Redesigning a minibinder against a chlamydial lumazine synthase

A phenylalanine near the end of a helix is the landmark of this site on 6,7-dimethyl-8-ribityllumazine synthase from Chlamydia trachomatis serovar A. It sits between an aspartate and a pair of glycines, close to a largely nonpolar stretch of loop. The binder that faces it is a small protein of 92 residues. All structures here are computed, so read every effect on binding as a prediction rather than a measurement.

Target sequence: MKPLKGCPVAKDVRVAIVGSCFNSPIADRLVAGAQETFFDFGGDPSSLTIVRVPGAFEIPCAIKKLLSTSGQFHAVVACGVLIQGETSHYEHIADSVAAGVSRLSLDFCLPITFSVITAPNMEAAWERAGIKGPNLGASGMKTALEMASLFSLIGKE

Starting binder sequence: MSITIEDNIATVELDSGTDEELSPEMVAAARAAIERLIAEILGTGEPYLIIVRYRISRDGEEKEDSFGLQVLPGSDRAALLAKVERKVARLQ

Co-folded model of the target and the binder:
Amino acid sequence: MKPLKGCPVAKDVRVAIVGSCFNSPIADRLVAGAQETFFDFGGDPSSLTIVRVPGAFEIPCAIKKLLSTSGQFHAVVACGVLIQGETSHYEHIADSVAAGVSRLSLDFCLPITFSVITAPNMEAAWERAGIKGPNLGASGMKTALEMASLFSLIGKE
Amino acid sequence: MSITIEDNIATVELDSGTDEELSPEMVAAARAAIERLIAEILGTGEPYLIIVRYRISRDGEEKEDSFGLQVLPGSDRAALLAKVERKVARLQ
């Protein structure tokens, strides 16, 4: 018996990217990376929705509003950038956003990938946006597509 | 290197075996295969997706990754080949 495993194919897949604007040059690169990845794997432009919010803290409520009022989606990619100021405050925001996104994923029973950079400084944040290594937004979209594919396999006869 | 085609998805699989990176010869073969696939696909008039999967060994662990290339009817071959060059460069 072969285990169920998703494939990052975007044909007939509807995805939303919910990206914060804070640290916009880096945040824009995450959203662009996610968008390019959706198209690279065969996505239809009409099946991609992009929502921009002021900061990372606004991501969970924007996702909830979107999923409660718009057409059906197969996955969501959350993109944002948090760079260390006061260590405890920045980490609490990151934890709050991650917890909110995780709960929404369970509540709506769909994949929501977390492409929110949490970095100690600007240079580290840029690296995770694809300057030196993988673009976290692109990685998040690929995972979202794999999970959407996996969900279509689970429970099918 | 193997190539399978199903449901207008062409999958190119590259495996370094135990090496930490793909050989220049395998990367060159992959590029040539992808360029051939693009030419054939454009001739069909149908949309295809090319997925390149590659597996390498690093620090005793296998790493698996992939990239995609959508090929639509009427696409500019030169633009597709330029995109292939950027993606293949990431393999070495």
């Amino acid at each position: 018996m072969k285990p169920l495993k998703g494939c990052p194919v975007a044909k007939d897949v509807r995805v939303a990217i919910v990206g914060s604007c804070f640290n916009s040059p880096i945040a824009d690169r995450l959203v662009a990376g996610a968008q390019e990845t959706f198209f690279d794997f065969g996505g239809d432009p009409s099946s991609l929705t992009i929502v921009r919010v002021p900061g990372a803290f606004e991501i969970p409520c924007a996702i909830k509003k979107l999923l409660s009022t718009s057409g059906q989606f197969h996955a969501v990619v959350a993109c944002g950038v948090l760079i260390q100021g006061e260590t405890s405050h920045y980490e609490h925001i990151a934890d709050s956003v991650a917890a909110g996104v995780s709960r929404l994923s369970l509540d709506f029973c769909l994949p929501i990938t977390f492409s929110v950079i949490t970095a100690p400084n600007m240079e580290a944040a840029w690296e995770r946006a694809g300057i030196k290594g993988p673009n976290l937004g692109a990685s998040g979209m690929k995972t979202a597509l794999e999970m959407a594919s996996l969900f279509s396999l689970i429970g099918k006869e | 290197m193997s190539i399978t085609i199903e449901d207008n998805i062409a999958t190119v699989e590259l495996d370094s075996g135990t090496d930490e990176e793909l050989s220049p010869e395998m990367v060159a073969a992959a590029r040539a295969a992808i360029e051939r696939l693009i030419a054939e696909i454009l001739g069909t008039g149908e949309p295809y997706l090319i997925i390149v999967r590659y597996r390498i060994s690093r620090d005793g662990e296998e790493k698996e990754d992939s990239f995609g290339l959508q090929v639509l009817p009427g696409s500019d071959r030169a633009a597709l080949l330029a995109k292939v060059e950027r993606k293949v460069a990431r393999l070495q």

In the starting model, binder Ile9 on strand 2 lies against target Val9. On strand 3, Leu49 touches target Val9 and Phe41, and Ile51 also meets Phe41. Strand 4 supplies salt bridges from Glu64 to target Lys5 and from Asp65 to target Lys142. Further along it, Leu69 and Gln70 form backbone-to-backbone hydrogen bonds with target Asp40, which also pairs with Lys83 and Lys87 on the binder's helix 2.

Each variant is compared with the reference, the best design so far, which at first is the starting sequence. Substitutions are always in the binder. They arrive in groups, so be careful about crediting any single one.

The modeled complex suggests that Ile9Val with Leu69Arg loosens binding greatly. The variant has no reliable placement on the target, so its contacts cannot be read. Valine is a carbon shorter than isoleucine and may fall short of target Val9, while arginine puts a long, charged side chain on a residue whose backbone bonds to target Asp40. Either could be responsible, and neither is kept.

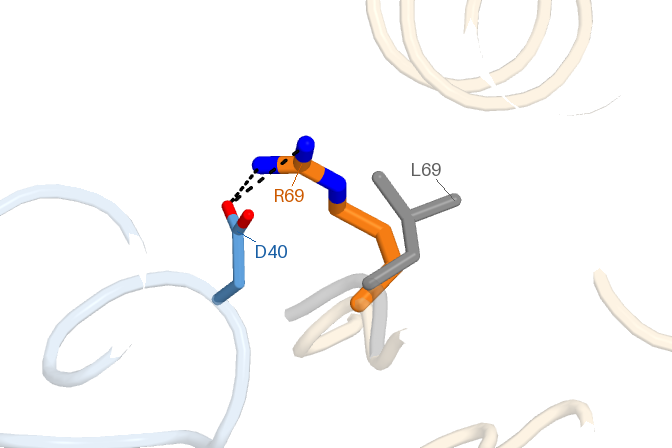
Leu69Arg beside target Asp40, with the old side chain in gray, the new one in orange and the target in blue. Only one of the repeated predictions is pictured each time, with dashes for its possible hydrogen bonds; some don't hold up in repeat predictions, and the text doesn't count them.

The sequence containing Gln70Arg and Lys83Arg is predicted to bind more loosely than the reference. Arg83 preserves the salt bridge to target Asp40. Arg70 still rests against target Gly42, but it gives up the backbone bond to Asp40, and its other hydrogen bond moves from the backbone of Gly42 to that of Gly43. The disturbance at position 70 looks the likelier cause.

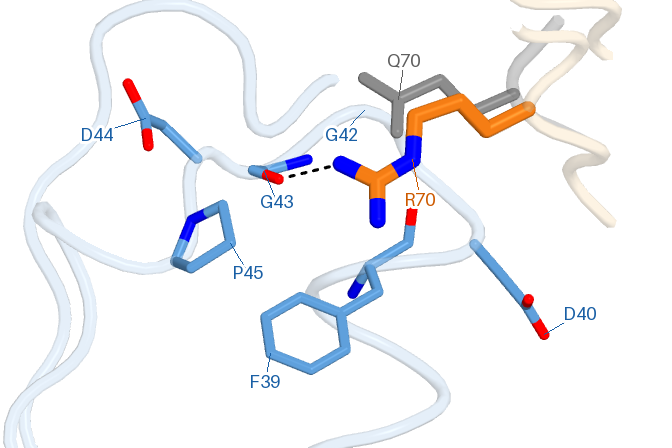
Gln70Arg with target Phe39, Asp40, Gly42 and Gly43.

With Asp65Glu, Gln70Glu and Lys83Leu, predicted affinity falls sharply. No dependable complex emerges, so we can only reason from the reference. Glu65 keeps its charge but lengthens the side chain paired with target Lys142. Leu83 removes a positive partner of target Asp40 just as Glu70 brings a negative charge near it, plausibly an unfavorable combination.

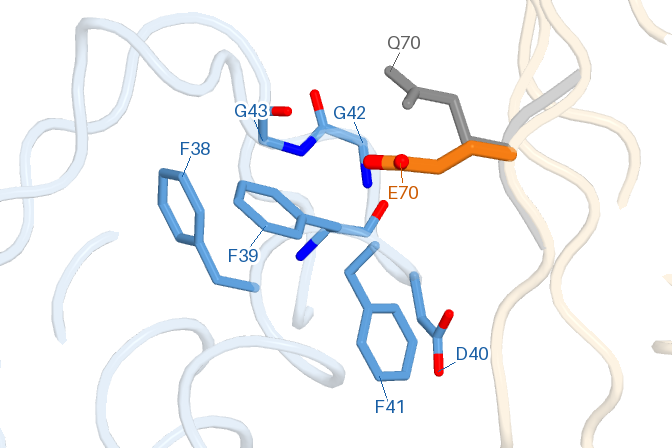
Gln70Glu, with the variant laid onto the reference's pose, near target residues Phe38 to Gly43.

The model says that Ile51Phe, Lys83Asn and Lys87His together weaken the interface. Phe51 reaches further than isoleucine, adding target Cys7 and Pro8 to its contact with Phe41. New hydrogen bonds also appear, from the backbone of binder Asp7 to target Lys11 and from Gln70 to the backbones of target Phe39 and Gly43. However, neither Asn83 nor His87 holds on to target Asp40, and binder Ile9 leaves target Val9. The losses seem to outweigh the gains, a reminder that new contacts need not mean a better design.

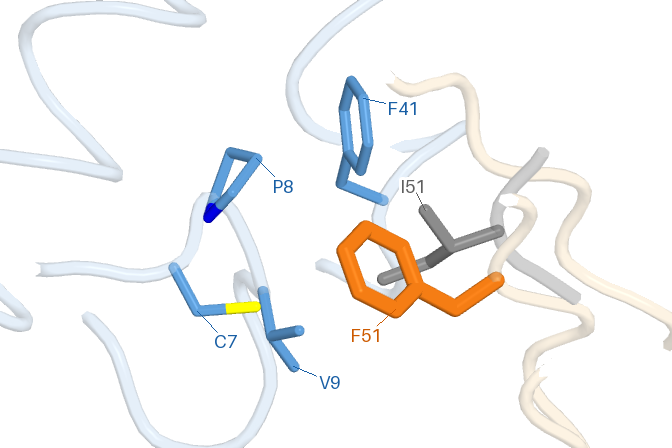
Ile51Phe with target Cys7, Pro8, Val9 and Phe41.

Modeling suggests that Leu49Lys with Gln70Glu makes binding much looser. The variant cannot be positioned with confidence. Lysine brings a charge to where leucine lay against the nonpolar target Val9 and Phe41, and shielding a charge from water is usually costly. Glu70 has now appeared in two heavily penalized variants, though never alone. The starting design remains the reference.

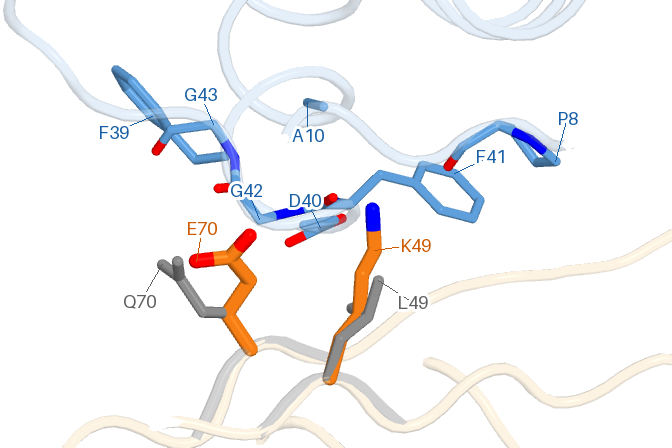
Leu49Lys and Gln70Glu, with the variant laid onto the reference's pose, near target Pro8, Asp40, Phe41 and Gly42.

A binder carrying Gly68Phe and Leu69Tyr is expected to bind far more loosely. The model gives no trustworthy arrangement for the pair of proteins. In the reference, Gly68 just grazes target Asp40 and Phe41, next to the backbone bond made by Leu69. Adjacent aromatic rings here may crowd the place where strand 4 approaches the target helix.

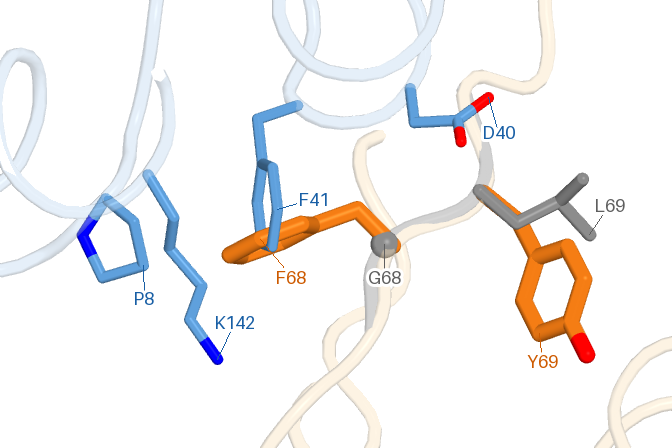
Gly68Phe and Leu69Tyr, with the variant laid onto the reference's pose, near target Pro8, Asp40, Phe41 and Lys142.

Given Phe67Tyr and Gln70Tyr, affinity will probably stay about where it is. Tyr67 only brushes target Phe41, as phenylalanine did. Tyr70 loses glutamine's hydrogen bond to the backbone of target Gly42, but it still lies against that residue and keeps the backbone bond to Asp40. Position 70 apparently has room for a ring. With no clear gain, the reference is unchanged.

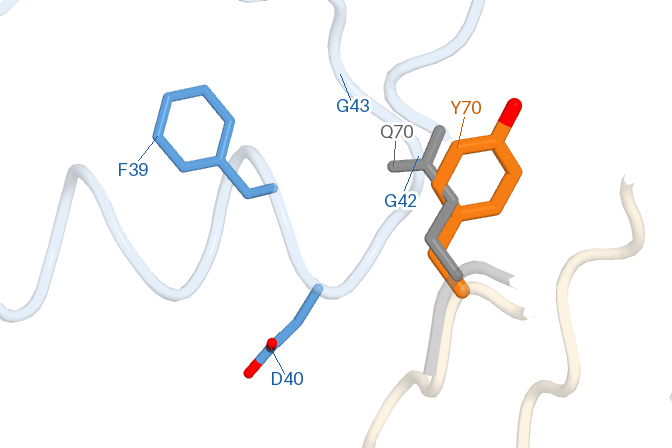
Gln70Tyr with target Phe39, Asp40, Gly42 and Gly43.

According to the model, Arg53Lys with Lys87His leaves the strength of the interface about the same. On strand 3, Arg53 had only a glancing contact with target Cys7, which lysine does not maintain. His87 trades the salt bridge to target Asp40 for a faint touch. That bridge thus seems dispensable, perhaps because Lys83 is still present. Neither substitution is adopted.

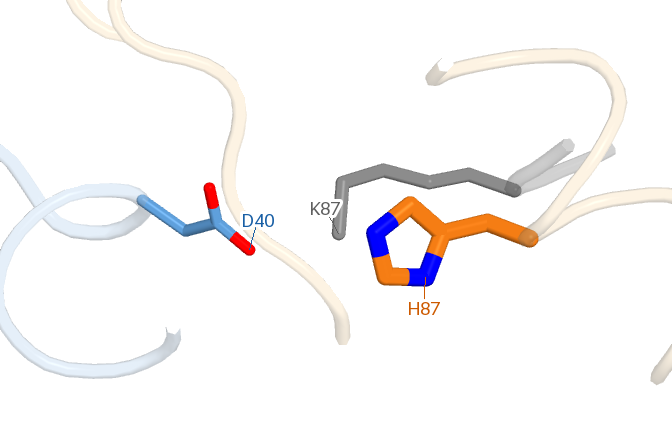
Lys87His beside target Asp40.

The modeled complex suggests that Ser66Tyr with Gln70Tyr tightens binding. On strand 4, the small Ser66 only skimmed target Pro8, Phe41 and Lys142. Tyr66 settles against Cys7, Pro8 and Phe41, and its backbone forms a hydrogen bond to Lys142, although binder Ile51 loses its contact with Phe41. Tyr70 behaves as it did in the earlier neutral variant, which points to Tyr66 as the source of the gain. A broad ring can plausibly cover nonpolar surface that serine cannot reach. This variant becomes the reference.

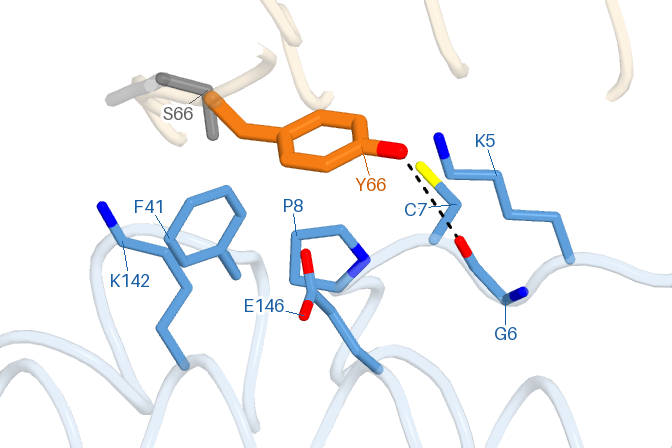
Ser66Tyr with target Cys7, Pro8, Phe41, Lys142 and Glu146.

The sequence with Tyr66Glu and Lys83His is predicted to bind much more loosely than this reference. It yields no convincing pose. Glutamate replaces the ring with a charge poorly suited to target Cys7, Pro8 and Phe41. Histidine, shorter than lysine and mostly uncharged, is unlikely to sustain the salt bridge to target Asp40. Both may contribute.

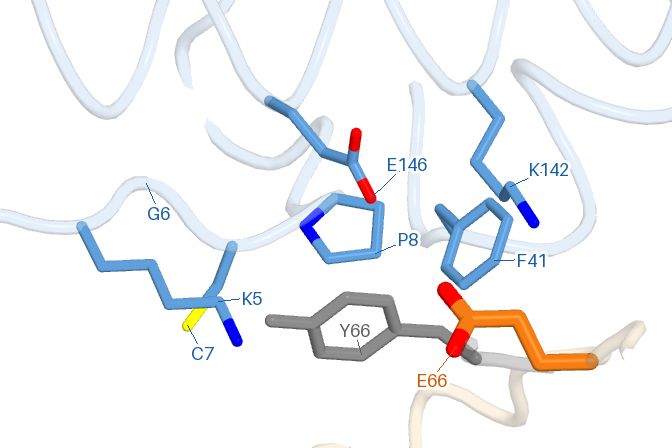
Tyr66Glu with target Cys7, Pro8, Phe41, Lys142 and Glu146.

If Ile38Val, Tyr66Ser and Tyr70Gln are introduced, affinity will probably decrease. Position 38, on the binder's helix 1, has no lasting contact with the target in either form, and the other substitutions restore the starting residues. Gln70 recovers its hydrogen bond to the backbone of target Gly42, while Ser66 goes back to skimming Pro8, Phe41 and Lys142. This supports the inference that the ring at 66 matters, and the reference keeps it.

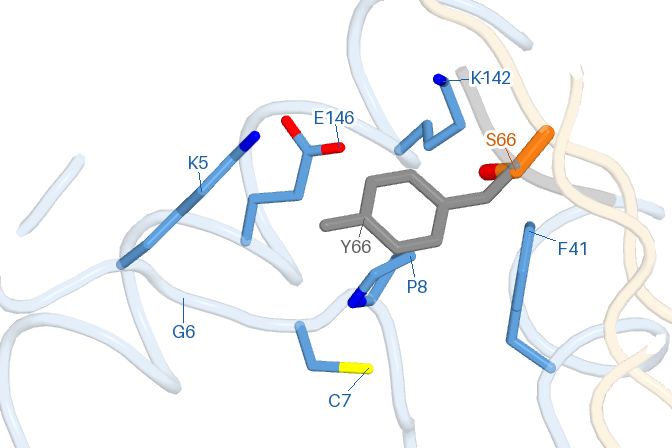
Tyr66Ser with target Cys7, Pro8, Phe41, Lys142 and Glu146.

The model says that Ile41Ala with Leu69Ile strengthens the interface. Binder position 41, on helix 1, stays clear of the target before and after. Binder Ile51 regains target Phe41, but positions 69 and 70 both lose their backbone bonds to Asp40, which Ile69 now merely grazes, and Tyr66 slips off Cys7. These contacts do not explain the gain. Isoleucine favors strands and alanine favors helices, so the benefit may lie within the binder's own fold. Both substitutions enter the reference.

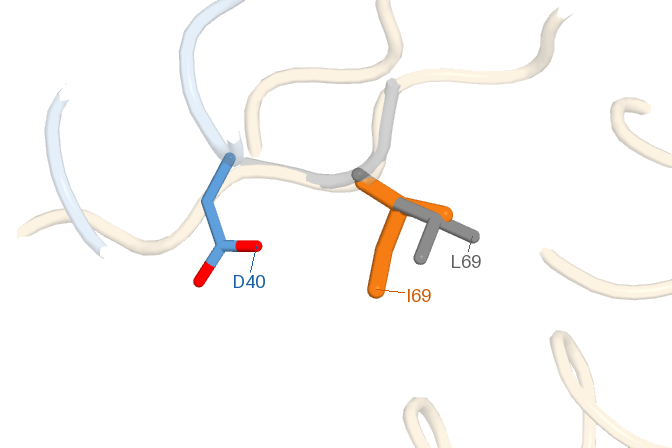
Leu69Ile beside target Asp40.

The computed complex suggests that Ile9Val with Arg53Leu loosens binding severely. Binder Ile9 by now only brushes target Val9, and the shorter valine loses even that. Position 53 has no persistent contact as either arginine or leucine. So small a change in contacts does not account for so large a drop. Ile9Val has now featured in two large losses, which makes it suspect, although it is never tested alone.

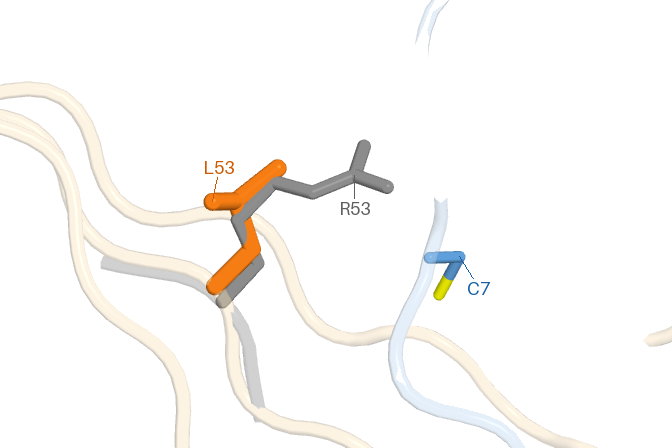
Arg53Leu near target Cys7.

The variant containing Asp65Gln and Lys87Asn is expected to bind more loosely. Each replaces a charged side chain with a neutral amide, and the salt bridges to target Lys142 and Asp40, respectively, disappear with nothing in their place. Since Lys87 was replaced earlier at little apparent cost, Asp65 may be the greater loss. Both charges stay in the reference.

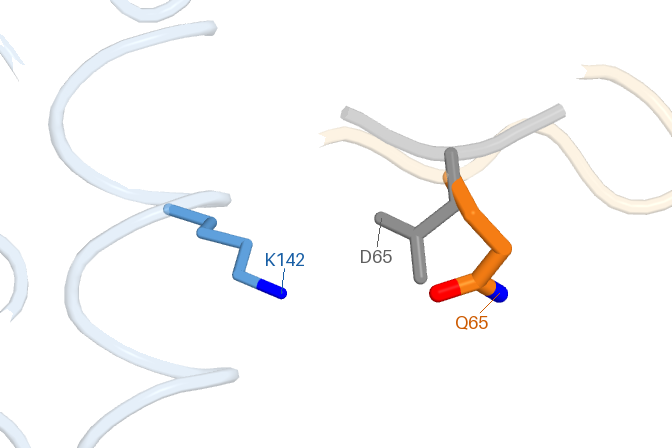
Asp65Gln beside target Lys142.

With Ile34Val, Arg55Pro and Tyr70Asn, affinity will probably increase. Position 34, on helix 1, is out of contact with the target. On strand 3, Arg55 sat close to target Lys5, and proline removes that meeting of positive charges. Where Tyr70 only lay against target Gly42, Asn70 touches both Asp40 and Gly42, restores the backbone bond to Asp40 and forms a hydrogen bond to the backbone of Phe39. A short amide is well suited to the free backbone groups at the end of a helix. Binder Tyr66 also regains target Cys7. Reduced repulsion and better hydrogen bonding could each help, and all three substitutions are carried forward.

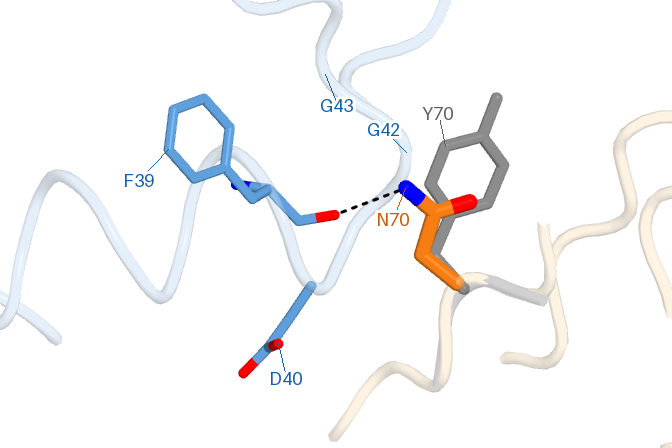
Tyr70Asn with target Phe39, Asp40, Gly42 and Gly43.

In the model, Ser2Arg, Ala39Thr and Gly74Asp leave the interface about as strong as before. They lie on the binder's strand 1, helix 1 and a loop, respectively, and none engages the target in its old or new form. The reference stands.

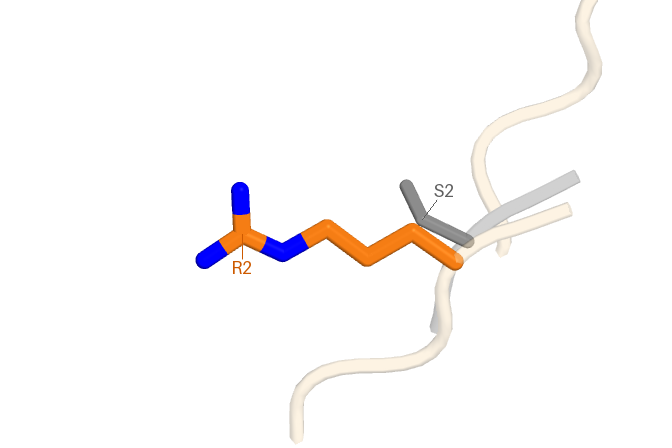
Ser2Arg, with no target residue close enough to be drawn.

The best design overall therefore differs from the start by Ile34Val, Ile41Ala, Arg55Pro, Ser66Tyr, Leu69Ile and Gln70Asn. Its interface is modeled with confidence, and it is predicted to bind far better than the starting design.

Final binder sequence: MSITIEDNIATVELDSGTDEELSPEMVAAARAAVERLIAEALGTGEPYLIIVRYPISRDGEEKEDYFGINVLPGSDRAALLAKVERKVARLQ

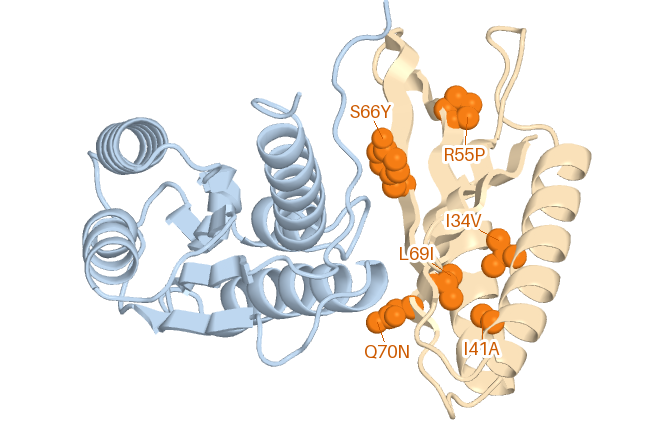
The whole final complex, with the target in pale blue, the binder in pale orange and the side chains that differ from the start as orange spheres.

For this target, the predictions favor nonpolar cover over Phe41 and the loop from Cys7 to Val9. In the final model, binder Leu49 meets Val9 and Phe41, Ile51 meets Cys7 and Phe41, and Tyr66 spans Cys7, Pro8, Phe41 and Glu146 while its backbone bonds to Lys142. The aromatic ring at 66 is the best-supported gain. At the end of the target helix, the predictions favor a neutral residue at binder position 70, with asparagine making hydrogen bonds to the backbones of Phe39 and Asp40.

Around this center they favor complementary charges: binder Glu64 for target Lys5, Asp65 for Lys142, and Lys83 and Lys87 for Asp40, with Lys87 apparently replaceable. Binder Arg53 ends up near target Lys5, a possible repulsion that remains unresolved.

What to avoid is less certain, because the substitutions came in groups. The predictions disfavor variants with a charge at binder position 49, 66, 69 or 70, aromatic rings at both 68 and 69, valine at 9, or no charge at 65 or 83.